Designing a minibinder against phosphocarrier protein HPr

The target was the bacterial phosphocarrier protein HPr.

Target sequence: MDRSFKEFSKDVVIVNELGLHARSAARIAEIAGSAKSEVRIRKGEEEVDAKSIIDMLTLGCAKNSTITIKIGDYDSDINILNRIVELVESGFGE

Starting binder sequence: PSELARKVMRFFGGSQREAEQAVAKFGQAFRKLFAKEESPGGERAYRMLKAQLRRAIPRHLKALQ

Predicted complex (target, then binder):
């Protein structure tokens, strides 16, 4: 019955003009780096470590892309998930 | 050697072959690093990316041996 607790993820749309680039990826990596579990970011079928700026740049998320942000442990990291989602929704302050 | 490989050699050291191997794996990250003028105010981000690359390049080169 609790499959929703196992899928600790949220979808969010990239809204800033430059999309996921060096500065925006670094901001995600910084927040994700404080997580106690893994933090993953997915576009389509590609999923990478949100703590790795290199890997996120390889993912190539442009404006209007939908990405999924996932955490490994709800109780530890739901605040991290929400902070990253809010950052993306704000357009990385750009 | 490619322009990107030449920049890798200048910024990170190493041989032409090593730079070309690094570019083959990390080319998108190198392009973003060397084009930092596209993102004013991103100096911290570029320092973090550079630090990640400084760690990743030798690991990749070792794995190829």
């Amino acid at each position: 019955m609790d499959r929703s607790f196992k899928e600790f993820s949220k979808d969010v749309v990239i809204v800033n003009e430059l999309g996921l680039h060096a500065r925006s990826a670094a901001r995600i990596a910084e927040i994700a780096g404080s997580a106690k579990s893994e933090v993953r970011i997915r576009k389509g079928e590609e999923e990478v470590d949100a703590k790795s700026i290199i890997d996120m740049l390889t993912l190539g998320c442009a404006k209007n892309s939908t990405i999924t942000i996932k955490i490994g442990d709800y109780d530890s990291d739901i605040n991290i998930l929400n902070r990253i989602v809010e950052l993306v929704e704000s357009g990385f302050g750009e | 050697p490619s322009e990107l490989a030449r920049k890798v050699m200048r910024f990170f050291g190493g041989s032409q072959r090593e730079a070309e191997q690094a570019v083959a794996k990390f080319g998108q990250a190198f392009r973003k690093l060397f084009a930092k003028e596209e993102s004013p105010g991103g100096e911290r981000a570029y320092r973090m990316l550079k630090a990640q690359l400084r760690r990743a390049i030798p690991r990749h080169l070792k794995a190829l041996q």

All structures and changes in binding described here came from prediction, not from measurement.

Variant 1. The starting design served as the first template, the best design so far. It received tyrosine in place of Ala45, a helix 3 residue that lay against the target's Arg23. The variant was a far poorer predicted binder. No reliable bound arrangement emerged, which suggested that the ring did not fit where a methyl group had.

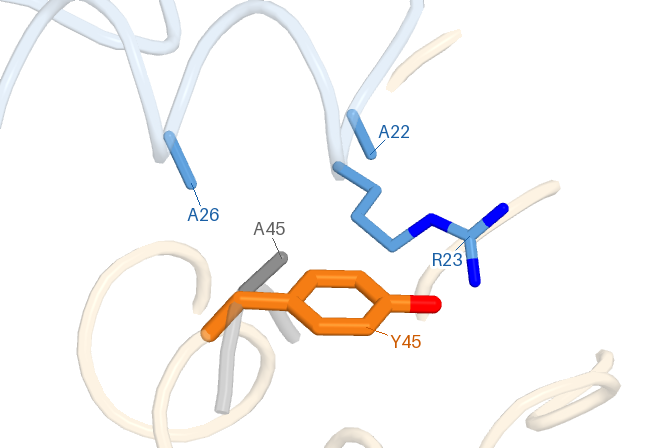
Tyrosine (orange) in place of the binder's Ala45 (gray), with target residues Ala22, Arg23 and Ala26 in blue. Here and below, any dashes link polar atoms that lie close in one sampled model; the text goes by what most predictions agree on, which may be fewer bonds.

Variant 2. Valine was put in place of Tyr46, which touched the target's Ala22 from helix 3. This gave a much poorer predicted binder. The complex could not be modelled with confidence, perhaps because a short, branched side chain could not supply the packing of an aromatic ring.

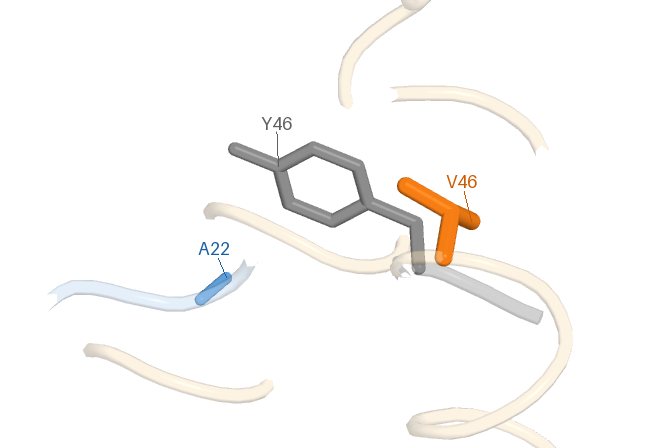
Valine in place of the binder's Tyr46, with target Ala22.

Variant 3. Also on helix 3, lysine went in place of Met48, which had rested on the target's Ala26 and Ile53. The result was a far poorer predicted binder, with no dependable placement on HPr. Lysine is long and flexible like methionine, but its charge was probably costly to bury against these nonpolar residues.

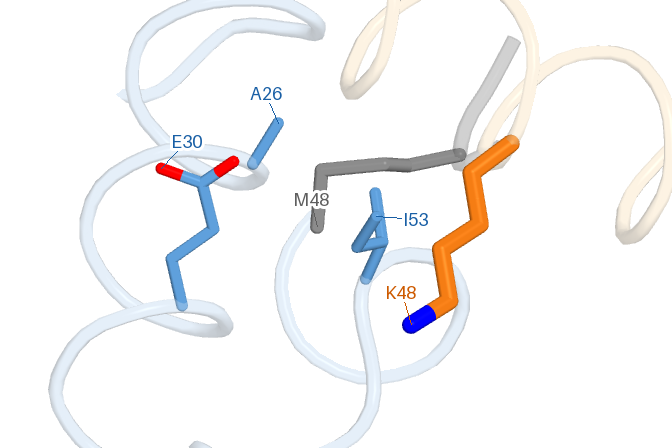
Lysine in place of the binder's Met48, with target Ala26, Glu30 and Ile53.

Variant 4. On helix 2, glutamate was tried in place of Lys32, which contacted the target's Leu57. This was a far better predicted binder and became the template. Glu32 still touched Leu57, reached the target's His21 and formed a hydrogen bond to the backbone of target Ala22, while the binder's Gln28 also met Leu57. A carboxylate can accept a hydrogen bond from a backbone amide, as lysine cannot, and this likely contributed to the gain.

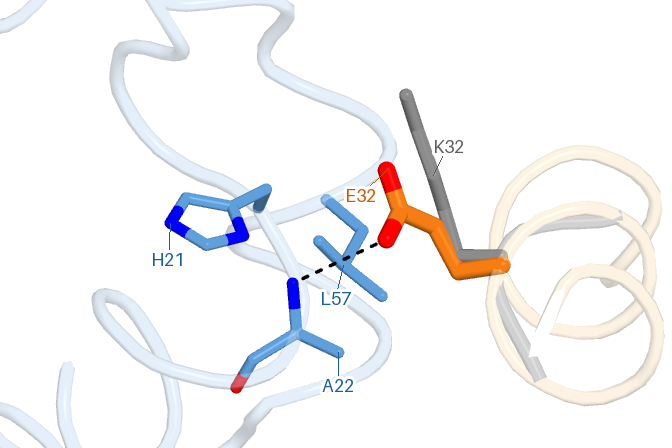
Glutamate in place of the binder's Lys32, with target His21, Ala22 and Leu57.

Variant 5. The template, now carrying Glu32, received alanine in place of Leu53, a helix 3 residue that leaned on the target's Ile54. A much poorer predicted binder resulted. Its position on the target was uncertain, and the likely cause was that alanine was too short to maintain the hydrophobic contact.

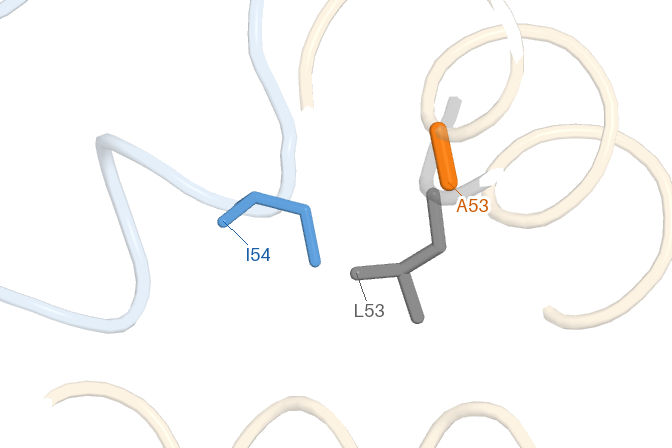
Alanine in place of the binder's Leu53, with target Ile54.

Variant 6. Phenylalanine went in place of the binder's Tyr46, removing the hydroxyl from the ring that touched target Ala22. The variant was about as good a predicted binder as the template, which was retained. Phe46 made the same contact. Taken with the valine variant, this suggested that the ring mattered and the hydroxyl added little.

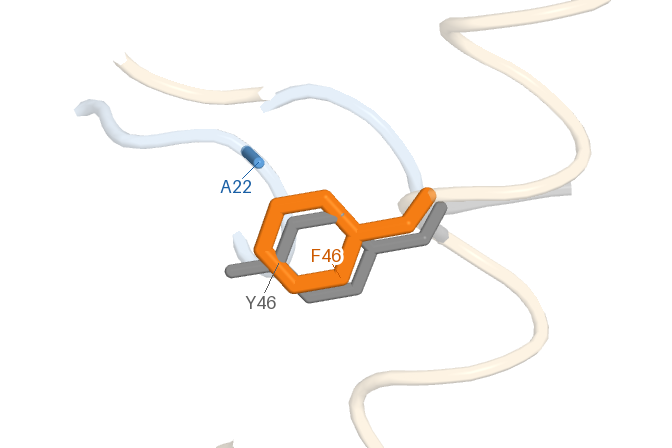
Phenylalanine in place of the binder's Tyr46, with target Ala22.

Variant 7. Aspartate was put in place of Leu49, which sat on helix 3 against the target's Ile53 and Leu57. It made a far poorer predicted binder, for which no convincing complex was found. A short, charged side chain would presumably have had to shed water beside these hydrophobic residues with little in return.

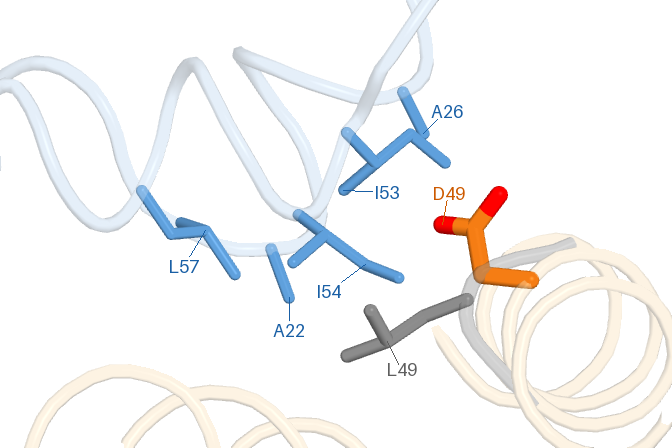
Aspartate in place of the binder's Leu49, laid onto the earlier design's pose, with target Ala22, Ala26, Ile53, Ile54 and Leu57.

Variant 8. This variant had leucine in place of the binder's Ala45, the small residue against target Arg23. It was a much poorer predicted binder. Leu45 touched the target's Ala22 as well as Arg23, and the binder's Phe26 reached target Thr58. However, the binder's Glu32, Tyr46 and Met48 lost touch with the target's Leu57, Ala22 and Glu30, respectively. The added bulk seemed to have shifted the surrounding interface.

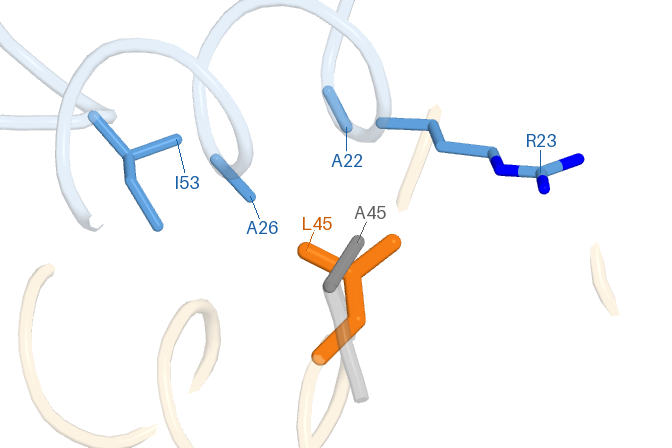
Leucine in place of the binder's Ala45, with target Ala22, Arg23, Ala26 and Ile53.

Variant 9. Isoleucine went in place of Gln28, a helix 2 residue in contact with the target's Leu57. The variant was a better predicted binder, and the edit was carried forward with Glu32. Ile28 touched the same leucine, while the binder's Gln52 lost its hydrogen bond to the backbone of target Ile54. A nonpolar partner probably suited that leucine well enough to outweigh the loss.

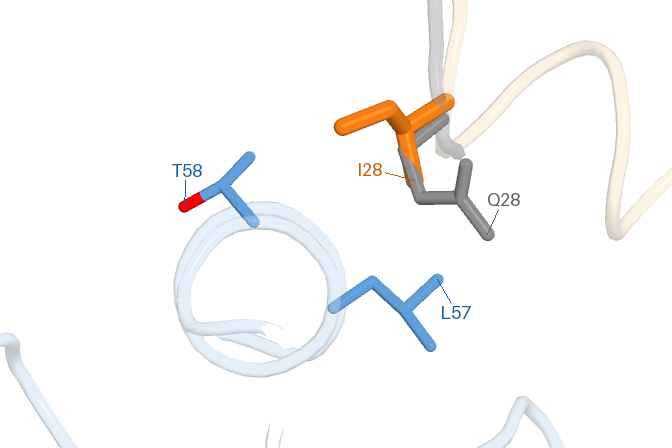
Isoleucine in place of the binder's Gln28, with target Leu57 and Thr58.

Variant 10. In the new template, isoleucine was tried in place of Ala45, which still lay against the target's Arg23. This produced a poorer predicted binder. Ile45 touched both Arg23 and Ala26 of the target, but the binder's Met48 no longer reached Ala26. Crowding was again a plausible cause, although the penalty was smaller than with leucine.

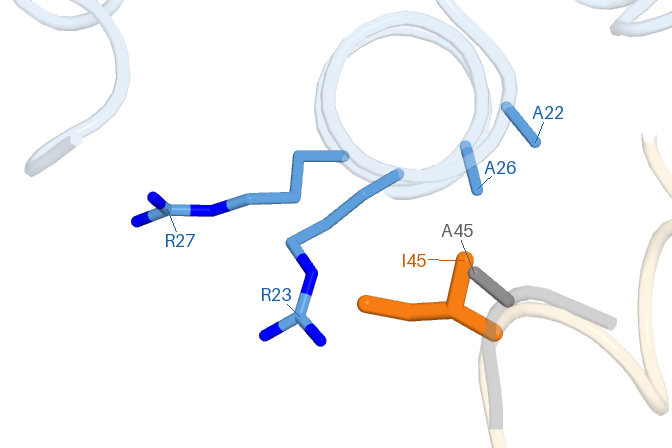
Isoleucine in place of the binder's Ala45, with target Ala22, Arg23, Ala26 and Arg27.

Variant 11. Lysine was put in place of the binder's Ala45, next to target Arg23. The outcome was a far poorer predicted binder. Lys45 kept that contact, but the salt bridge from binder Arg44 to target Glu30 disappeared, and the binder's Glu32 and Met48 parted from the target's His21 and Ala26, respectively. Size was the likely problem, possibly compounded by a positive charge beside an arginine.

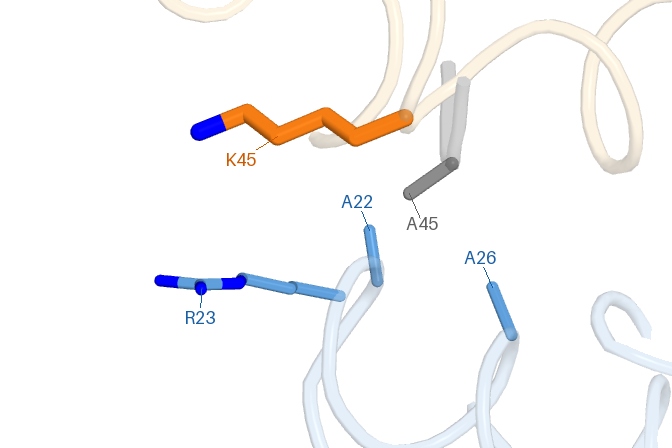
Lysine in place of the binder's Ala45, with target Ala22, Arg23 and Ala26.

Variant 12. The edit was isoleucine in place of the binder's Leu49, which contacted target Ile53 and Leu57. This variant was a much poorer predicted binder. Ile49 kept Ile53 but exchanged Leu57 for the target's Ala22. The binder's Arg44 gained packing against target Glu30, and its Gln52 regained the hydrogen bond to the backbone of target Ile54, yet these did not compensate. Since the two side chains are isomers, shape appeared to matter here as well as hydrophobicity.

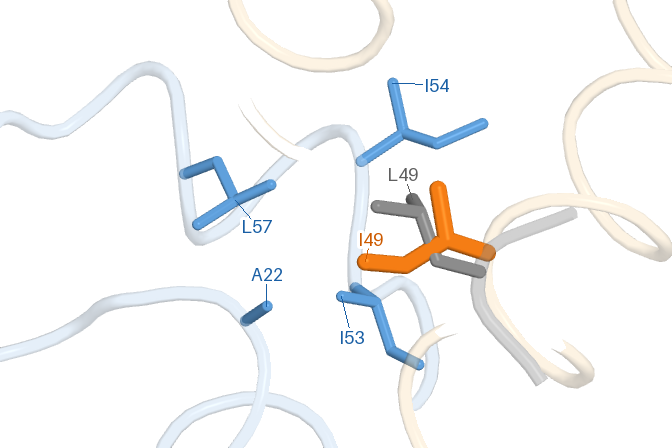
Isoleucine in place of the binder's Leu49, with target Ala22, Ile53, Ile54 and Leu57.

Variant 13. Glycine in place of the binder's Ala45 removed the methyl group that touched target Arg23. The variant was neither a clearly better nor a clearly poorer predicted binder, so alanine stayed. Gly45 only grazed the target's Ala26 and Ile53. As every larger residue tried here had done worse, smallness seemed more important than the contact itself.

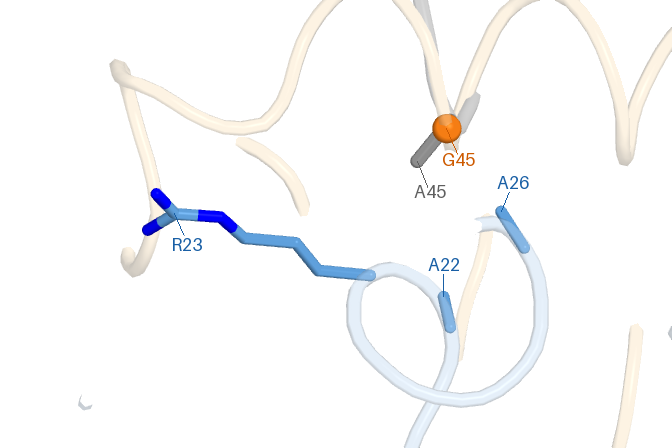
Glycine in place of the binder's Ala45, with target Ala22, Arg23 and Ala26.

Variant 14. Phenylalanine went in place of Gln52 on helix 3. The glutamine had formed hydrogen bonds to the backbone of the target's Lys51 and Ile53 and had lain against its Ser52, Ile53 and Ile54. The edit yielded a far poorer predicted binder with no trustworthy bound structure. A phenyl ring cannot make those hydrogen bonds, and it may also have been too bulky where the target's loop entered a helix.

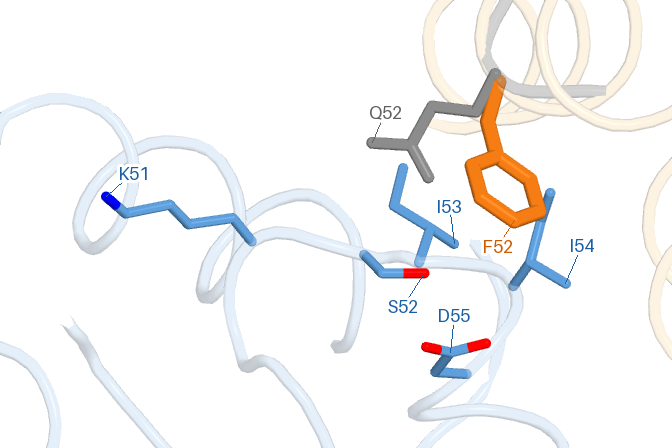
Phenylalanine in place of the binder's Gln52, laid onto the earlier design's pose, with target Lys51, Ser52, Ile53, Ile54 and Asp55.

Variant 15. Leucine was put in place of Lys36, a helix 2 residue without any consistent target contact. This was a better predicted binder, and Leu36 joined Ile28 and Glu32 in the template. The leucine settled against target Ala22, and the binder's Arg44 and Met48 gained packing with the target's Glu30 and Ala29, respectively. Meanwhile, binder Tyr46 left target Ala22, and binder Leu49 left target Leu57. The new hydrophobic contact probably helped, though the wider rearrangement made the cause less certain.

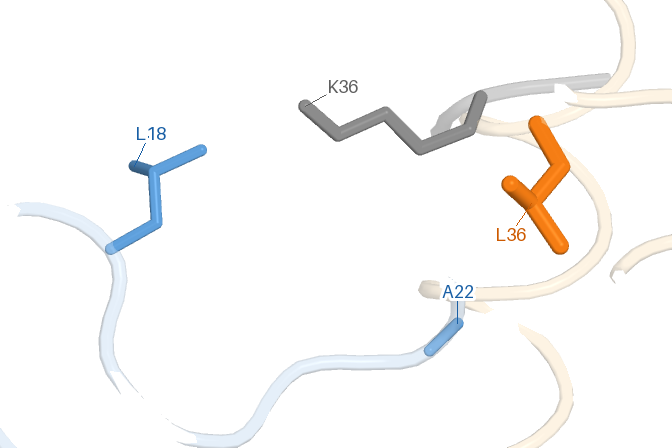
Leucine in place of the binder's Lys36, with target Leu18 and Ala22.

Variant 16. Glutamate was tried in place of Arg44, a helix 3 residue that lay against the target's Glu30 and formed a salt bridge with it. The variant was a comparable predicted binder, and the template was unchanged. Glu44 put a negative charge close to that target glutamate, so the contacts did not explain the tolerance. Surrounding water may have screened the charges.

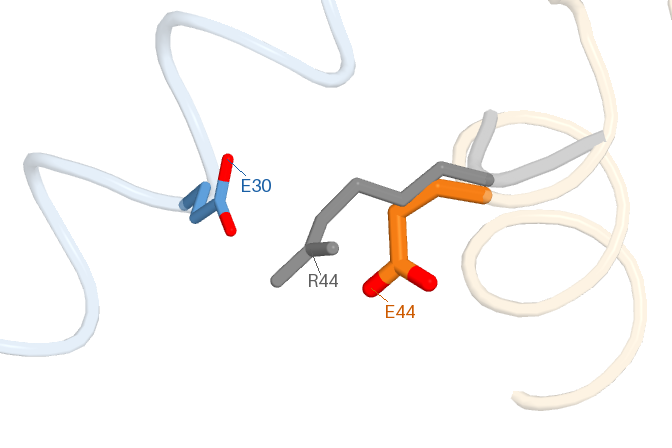
Glutamate in place of the binder's Arg44, with target Glu30.

Variant 17. On helix 2, leucine went in place of Phe26, which rested against the target's Ile54. The result was a poorer predicted binder. Leu26 scarcely reached that isoleucine, suggesting that the larger ring was needed to span the gap.

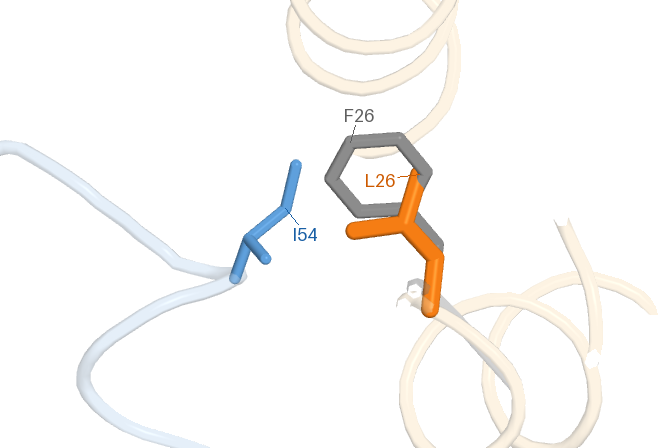
Leucine in place of the binder's Phe26, with target Ile54.

Variant 18. Phenylalanine was put in place of the binder's Leu49, which in this template touched target Ile53. It gave a far poorer predicted binder. Phe49 contacted the target's Ala22, Ile53, Ile54 and Leu57, but binder Met48 lost target Ala26 and Ile53, and binder Gln52 lost its packing against target Ile54. The ring apparently made its contacts by displacing those of important neighbours.

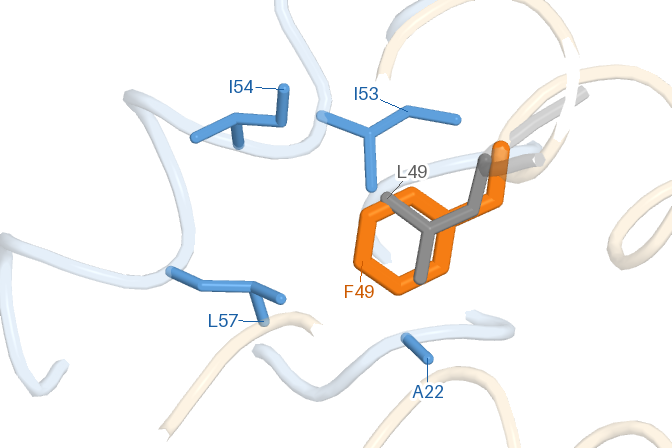
Phenylalanine in place of the binder's Leu49, with target Ala22, Ile53, Ile54 and Leu57.

The best design overall was variant 15, a far better predicted binder than the start, with a confidently modelled interface. It carried isoleucine in place of Gln28, glutamate in place of Lys32 and leucine in place of Lys36, all on helix 2.

Final binder sequence: PSELARKVMRFFGGSQREAEQAVAKFGIAFRELFALEESPGGERAYRMLKAQLRRAIPRHLKALQ

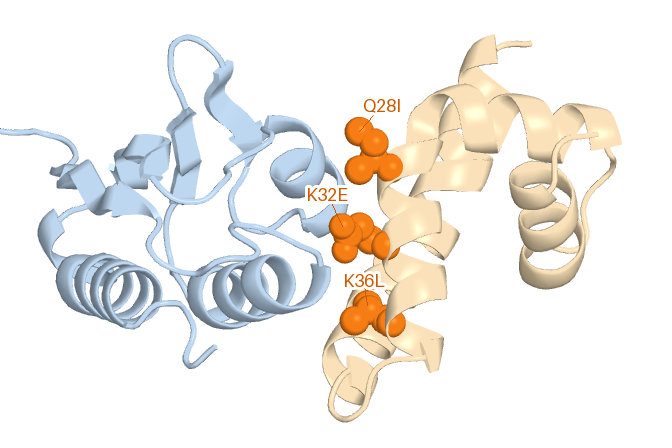
The whole final complex, with HPr in pale blue, the binder in pale orange and the side chains that differ from the start as orange spheres.

The predictions favored a binder that covered HPr's nonpolar surface with closely fitting side chains. The binder's Phe26, Ala29 and Leu53 met target Ile54, its Leu49 met target Ile53, its Leu36 met target Ala22, and its Met48 lay across target Ala26, Ala29, Glu30 and Ile53. Isoleucine was preferred to glutamine at binder position 28, and an aromatic ring to valine at 46, although neither position kept a steady contact in the final model.

The favored polar contacts were hydrogen bonds to the target's backbone, from glutamate at binder position 32 to target Ala22 and from glutamine at 52 to target Lys51 and Ile53. The salt bridge made by binder Arg44 appeared dispensable. Within the binder, the predictions argued against a charged residue at 48 or 49, a smaller side chain at 26 or 53, and a change from leucine's shape at 49. At position 45, they favored nothing larger than alanine.